The surface this nanobody covers on its target, a MaoC-like domain-containing protein from Alphaproteobacteria, consists of an exposed β-strand edge, neighbouring helices and a nearby loop. All structures and binding outcomes here come from prediction, and none is measured.

Target sequence: MDASAKGRVMKANDVLNSWAFGPIDANAMRVLAEVLNDPNPIHLDASAVRAAGLGERVINQGPANLAYVLNMLEGNGLEIRALEATFTGNVRAGDVVEASGAVTSVEGDHAQCKFSLTLDDGVKAIIGAAVCAPTPDGAP

Starting binder: EVQLVESGGGLVQAGESLRLSCAASGSTSNIISMGWYRQPPGKQREGVAAIYPRNIKTYAESVKGRFAISKANAKNTVYLQMNSLRPEDTAVYYCKVAKRGSNYWGQGTQVTVSS

Modelled complex:
């Protein structure tokens, strides 16, 4: 088996390896809220979520959801050069999420990629696109 | 310590544009992200757009395609171009700067969109 650190050869329509995470742990969300000094109670308190009309379970922080997408891209040997993401839904305590993507076009050593973060029920919590380049050989 | 100065709010009619700006000063090294939140009347503060290193940008679905975030790195200034404004965009808009372990908020600027 080739153990080379060489980056993946990218072709249009290549499907990227997906990255799954969860179930989302409400205790881990409490720790993250403390680190971020995030005052919004919808991340910590189910009754605040209900009072706001947002459902029954605490809602994961947007930056954490974004990080799952970034992990997927970097795990495919891609360096992000630009990225735009739209938050299209909530991820909640107890959910399992899957970040997935595909190369849409290649020009030189840069790839345009589409990606999404999807819940078990098929609802998308994030959609977006990125410009990526292969991680150079010898990089960790 | 980071100080944030917001500008650009006001009263406009639906379909018009505004550009918000937020200049950060003080201890501005090691900023993780800069962005905008808004609080509509009677509702919780919600995220609008943010910019991270490596030109990573995020948007709420309700503003995608109408708002654009950008940053002038030399000035530590973030901008929000708001096009095709709707009455539901009416809110106090807050600039936010995130550093490791700390969030800093501006005082807010009112945006009012009349029909």
């Amino acid at each position: 088996m080739d153990a080379s650190a060489k980056g993946r050869v990218m072709k249009a329509n290549d499907v990227l390896n997906s990255w799954a995470f969860g179930p989302i742990d409400a205790n881990a969300m409490r720790v993250l809220a403390e680190v971020l000094n995030d005052p919004n109670p919808i991340h910590l308190d189910a009754s605040a979520v209900r009072a706001a009309g947002l459902g029954e379970r605490v809602i994961n922080q947007g930056p954490a959801n974004l990080a799952y997408v970034l992990n997927m891209l970097e795990g495919n040997g891609l360096e992000i050069r630009a990225l735009e993401a739209t938050f299209t839904g909530n991820v909640r305590a107890g959910d399992v999420v899957e970040a997935s993507g595909a190369v849409t076009s290649v020009e030189g050593d840069h790839a345009q990629c589409k990606f999404s973060l999807t819940l078990d029920d098929g609802v998308k919590a994030i959609i977006g696109a990125a410009v990526c380049a292969p991680t150079p050989d010898g990089a960790p | 310590e980071v100080q944030l100065v917001e500008s650009g709010g006001g009263l406009v009619q639906a379909g018009e544009s505004l550009r918000l700006s937020c200049a950060a000063s003080g201890s501005t090294s090691n900023i993780i992200s800069m962005g905008w939140y808004r609080q509509p009347p009677g509702k919780q503060r919600e995220g609008v757009a943010a910019i991270y290193p490596r030109n990573i940008k995020t948007y709420a679905e309700s503003v995608k395609g109408r708002f654009a975030i950008s940053k002038a790195n030399a000035k530590n200034t973030v901008y929000l171009q708001m096009n095709s404004l709707r009455p539901e965009d009416t809110a106090v808009y807050y600039c936010k700067v995130a550093k490791r372990g700390s969030n800093y908020w501006g005082q807010g600027t009112q945006v009012t969109v009349s029909s």

Numbering is sequential along each chain and follows no antibody scheme. Each round modifies the parent sequence, the best design so far.

## Round 1

The binder's CDR2 takes three substitutions: asparagine 55 to aspartate, lysine 57 to isoleucine and threonine 58 to valine. Predicted affinity falls. In the parent, Asn55 and Lys57 form backbone hydrogen bonds with the target's strand, while Thr58 touches its Leu66 and Phe87. The variant has no reliable pose, leaving the cause unclear.

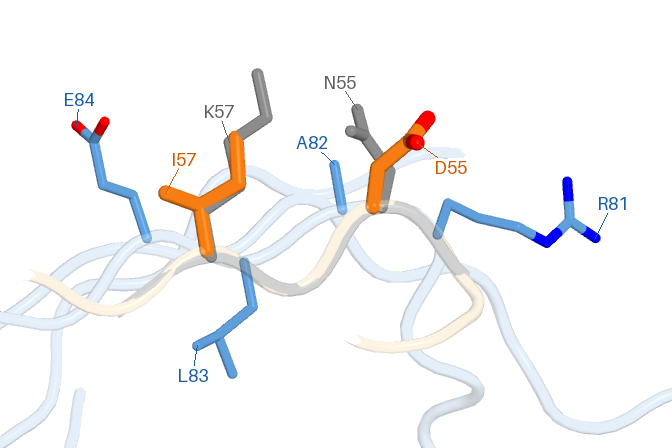
Positions 55 and 57 beside target Arg81 to Glu84, with old side chains gray, new ones orange and target residues blue. Here and below, any dashes link polar atoms that lie close in one sampled model; a bond that most other predictions lack is treated as absent in the text.

## Round 2

With asparagine 30 to glycine, alanine 98 to serine and serine 102 to valine, the modelled interface becomes neither stronger nor weaker. These CDR1 and CDR3 positions make no lasting target contact before or after, which probably explains the tolerance.

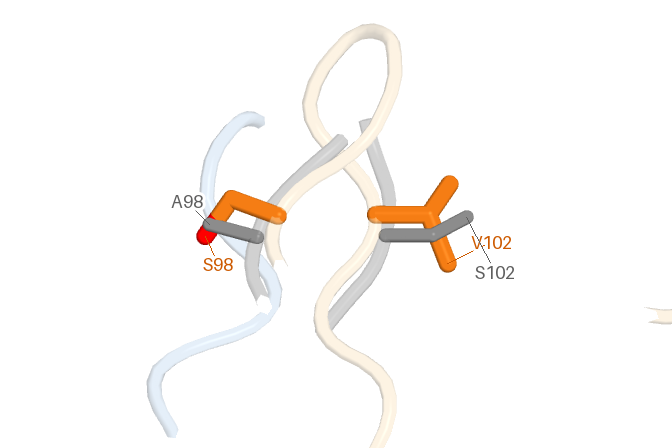
Ser98 and Val102, with no target residue close enough to draw.

## Round 3

Changing isoleucine 56 to phenylalanine, tyrosine 59 to methionine and glycine 101 to valine makes the binder bind far worse in prediction. No dependable pose emerges. The parent's Ile56 nestles against target Leu70, Ile80 and Leu83, where a ring may be too bulky. However, Tyr59 pairs with the strand and Gly101 grazes target Val35 and Asn37, so either could share responsibility.

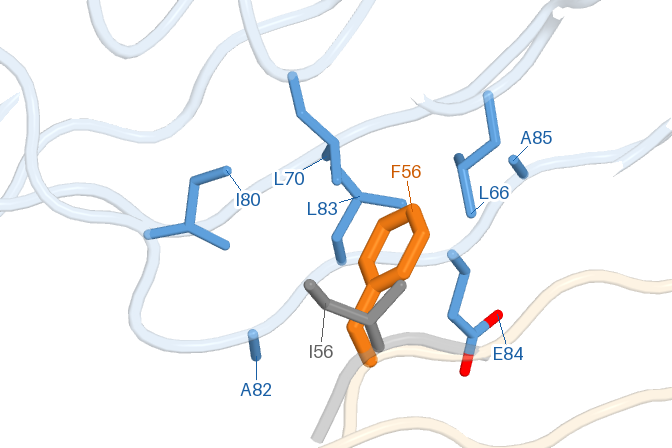
Phe56, laid onto the parent's pose, near target Leu70, Ile80 and Leu83.

## Round 4

A variant with asparagine 55 to phenylalanine, isoleucine 56 to phenylalanine and lysine 57 to histidine is predicted to be much less able to bind. It cannot be placed with confidence. Three consecutive rings may crowd the segment that lies along target Ala82 to Ala85.

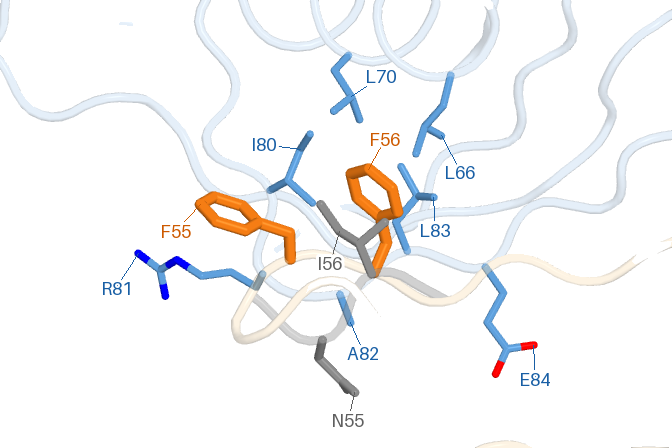
Phe55 and Phe56, laid onto the parent's pose, near target Ile80 to Leu83.

## Round 5

For lysine 57 to threonine, computed affinity stays about level. Threonine keeps the backbone hydrogen bonds to target Leu83 and Ala85 and adds a side-chain bond to the Leu83 backbone. It loses lysine's contact with target Glu84, which the binder's Tyr59 now touches and Lys64 engages in a salt bridge. The main chain seems to matter more here than the charge.

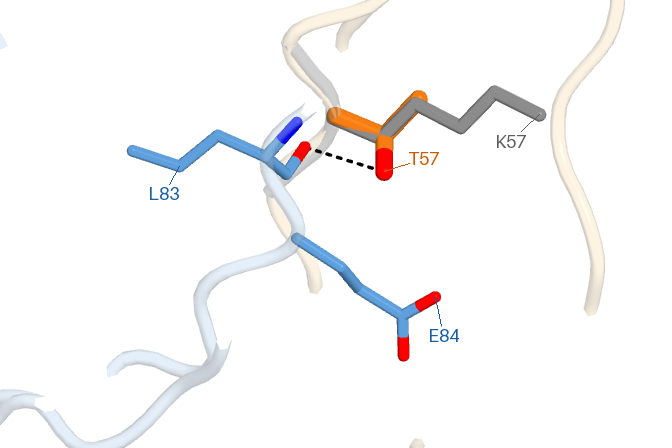
Thr57 beside target Leu83 and Glu84.

## Round 6

Under tyrosine 52 to arginine, asparagine 55 to phenylalanine and serine 102 to alanine, the interface is expected to become far weaker. The pose is unresolved. Arginine puts a charge where Tyr52 rests against the target's nonpolar Leu66, a plausible mismatch, though Phe55 may also contribute.

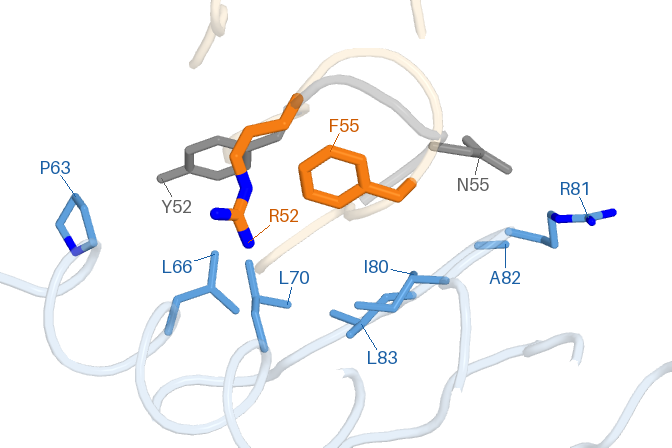
Arg52 and Phe55, laid onto the parent's pose, near target Leu66 and Ala82.

## Round 7

Changing arginine 54 to tyrosine gives much poorer predicted binding. Arg54 forms a salt bridge with target Glu74, which neutral tyrosine cannot reproduce, and the variant finds no trustworthy pose. This lone substitution suggests that the charge pair anchors CDR2.

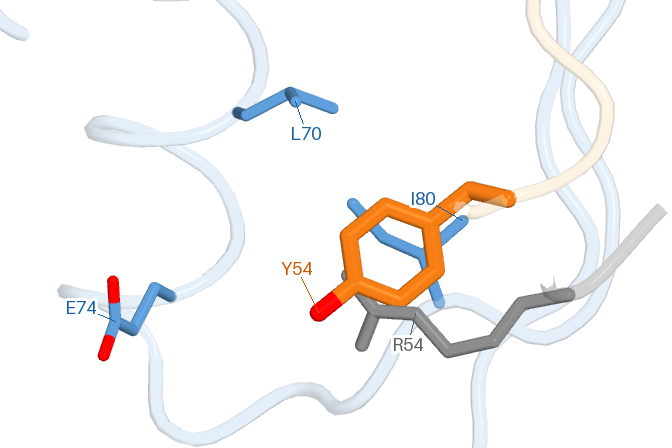
Tyr54 near target Leu70, Glu74 and Ile80.

## Round 8

Asparagine 55 to valine, lysine 57 to histidine and asparagine 103 to valine are predicted to leave the binder far less able to bind. Its placement is uncertain. Besides altering the strand-pairing segment, the set removes the Asn103 amide, which hydrogen-bonds to the backbone of target Leu36 and Asn37. Valine has no equivalent group, but its effect is not isolated.

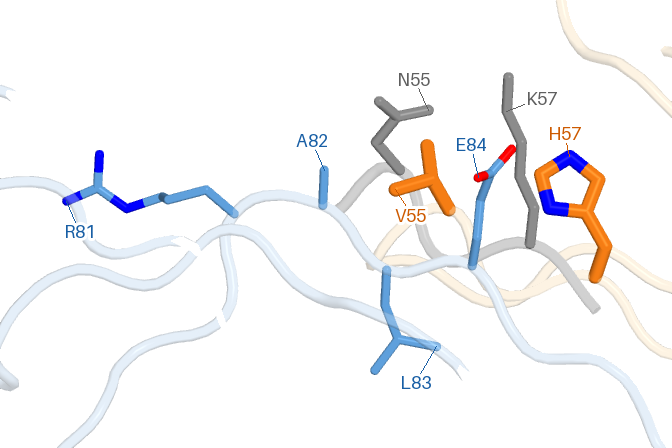
Val55 and His57 beside target Arg81 to Glu84.

## Round 9

With threonine 58 to valine alone, predicted affinity is essentially flat. The similarly shaped valine stays against target Phe87 but loses contact with Leu66. The hydroxyl appears dispensable, so the decline in round 1 probably involves the other substitutions.

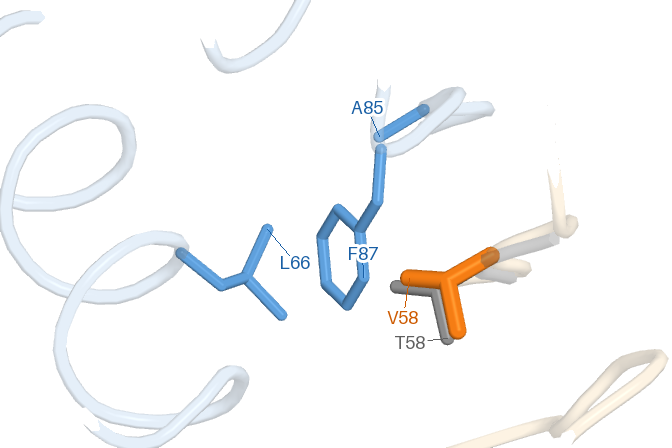
Val58 near target Leu66, Ala85 and Phe87.

## Round 10

Under isoleucine 56 to valine, the modelled interface weakens. One carbon shorter, valine still reaches target Leu83 but no longer Leu70 or Ile80. A new salt bridge from the binder's Lys64 to target Glu84 does not make up the difference. This hydrophobic hollow apparently needs to be filled closely.

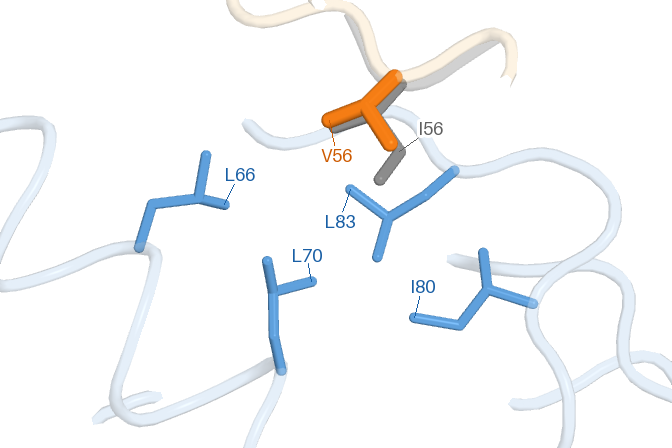
Val56 among target Leu66, Leu70, Ile80 and Leu83.

## Round 11

Changing serine 102 to aspartate makes little difference to predicted binding. Serine has no persistent target contact and aspartate only brushes target Asn37, so the position seems peripheral enough to accept a charge.

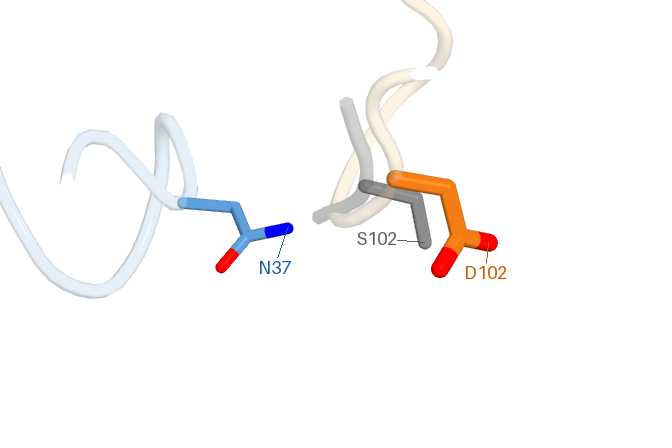
Asp102 beside target Asn37.

## Round 12

The combination of serine 29 to phenylalanine, asparagine 30 to glycine and serine 102 to valine is predicted to leave the binder better able to bind. It becomes the parent sequence. Positions 29 and 30 remain clear of the target, Val102 skims its Asn37, and the binder's Lys57 loses contact with target Glu84. These contacts do not explain the gain. Comparison with round 2 hints at Phe29, but that variant also carries Ser98.

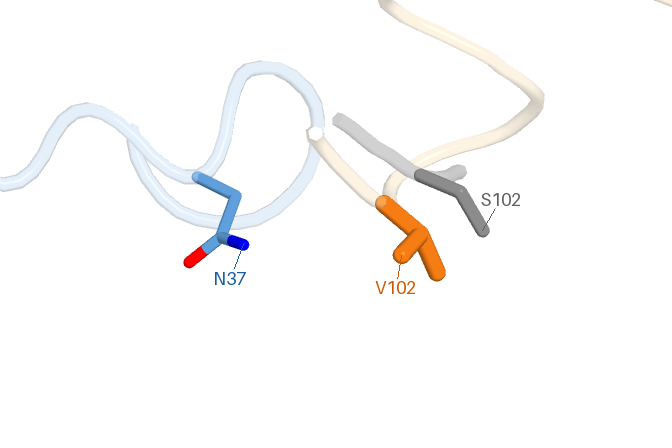
Val102 beside target Asn37.

## Round 13

For tyrosine 52 to tryptophan, asparagine 55 to leucine and tyrosine 59 to phenylalanine, computed affinity drops. Trp52 keeps the contact with target Leu66 and adds Pro63. Leu55 and Phe59 preserve their predecessors' contacts, including the backbone bonds to the strand. Nothing here accounts for the loss, and extra contact evidently does not guarantee improvement.

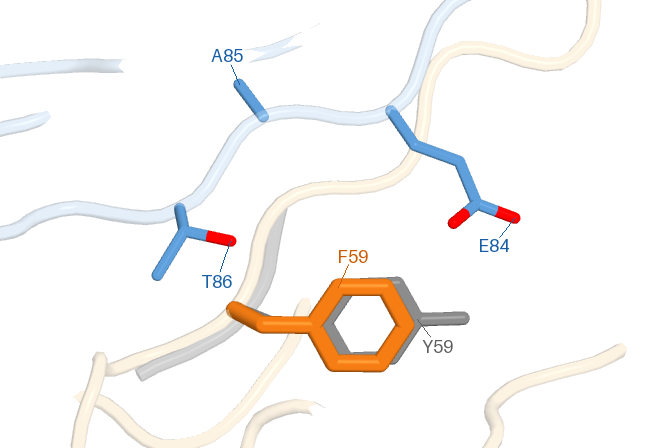
Phe59 beside target Glu84, Ala85 and Thr86.

## Round 14

With isoleucine 32 to aspartate, the interface is predicted to grow stronger, and the substitution joins the parent sequence. Neither residue at this CDR1 position holds a contact with the target. Elsewhere, the binder's framework Gln44 now meets target Ile42, and Arg45 gains a hydrogen bond involving the backbone with target Asn40. The benefit may be indirect, through a small shift in how the nanobody sits.

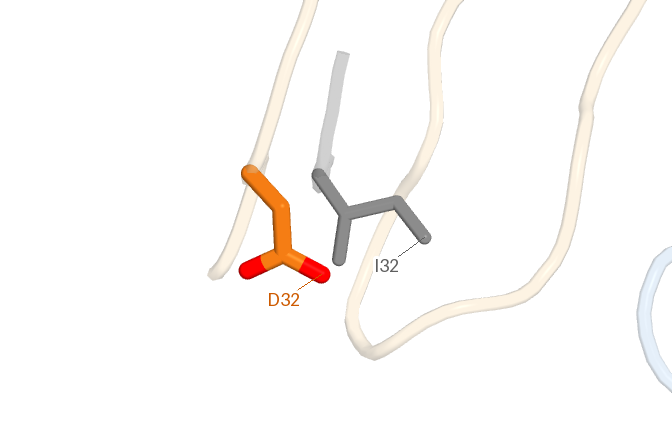
Asp32, with no target residue close enough to draw.

## Round 15

Changing arginine 54 to threonine makes the binder bind far worse in the model, with no credible pose. Like tyrosine, threonine cannot form the salt bridge to target Glu74. Since both a large and a small neutral residue fare badly, the long, positively charged side chain is probably what counts.

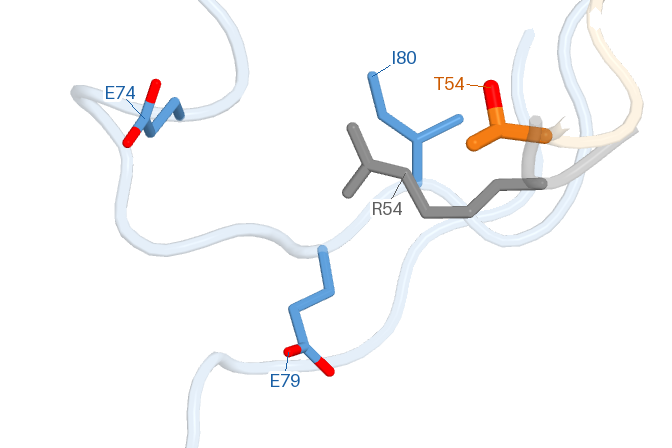
Thr54 near target Glu74, Glu79 and Ile80.

## Round 16

Glycine 30 to asparagine, asparagine 55 to glycine and asparagine 103 to serine are expected to leave the binder much less able to bind. Position 30 still makes no contact. Gly55 keeps the backbone bond to target Leu83 but loses Ala82. Ser103 only grazes target Leu36 and Asn37, giving up asparagine's hydrogen bonds, and the binder's Gln44 parts from target Ile42. Both edges of the interface seem to loosen, though no single substitution can be blamed.

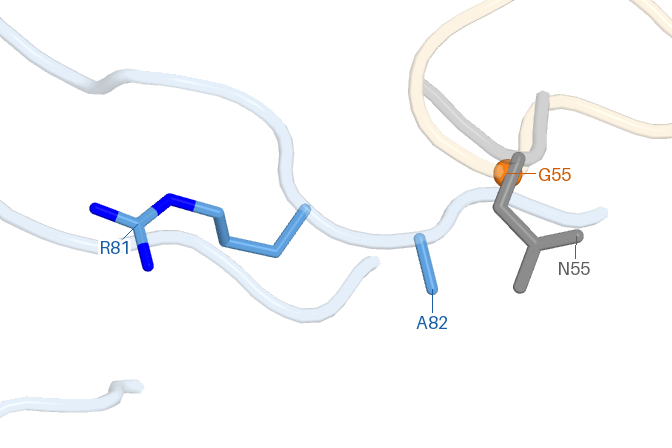
Gly55 beside target Arg81 and Ala82.

## What the target asks of a binder

The best design comes from round 14 and carries Phe29, Gly30, Asp32 and Val102. It is predicted to bind far better than the start, with moderate confidence in the modelled interface.

Final binder: EVQLVESGGGLVQAGESLRLSCAASGSTFGIDSMGWYRQPPGKQREGVAAIYPRNIKTYAESVKGRFAISKANAKNTVYLQMNSLRPEDTAVYYCKVAKRGVNYWGQGTQVTVSS

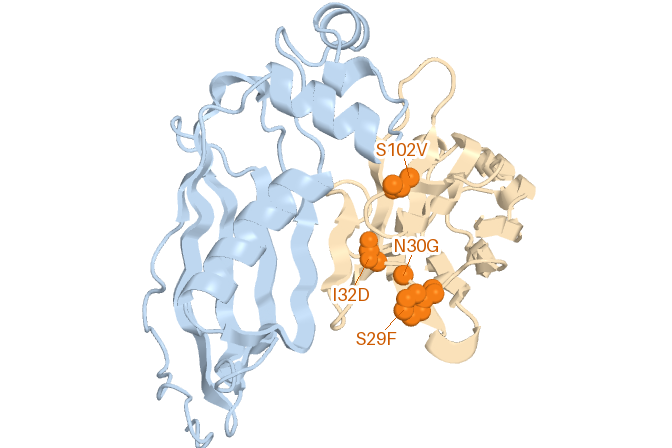
The final complex, with the target pale blue, the binder pale orange and side chains that differ from the start as orange spheres.

The predictions favor a binder whose backbone, at positions 55, 57, 59 and 61, pairs with target Leu83, Ala85 and Phe87. The best-supported side chains are Arg54, opposite target Glu74, and Ile56, against target Leu70, Ile80 and Leu83. Tyr52, Asn55, Tyr59 and Asn103 are worth keeping, although their replacements appear only in combinations. Position 57 tolerates threonine, 58 valine and 102 aspartate.

The predictions disfavor a neutral residue at 54, a shorter one at 56 and, less certainly, rings at 55 and 56 or loss of the amide at 103. The modelled gains come from the periphery, with the CDR2 sequence left intact.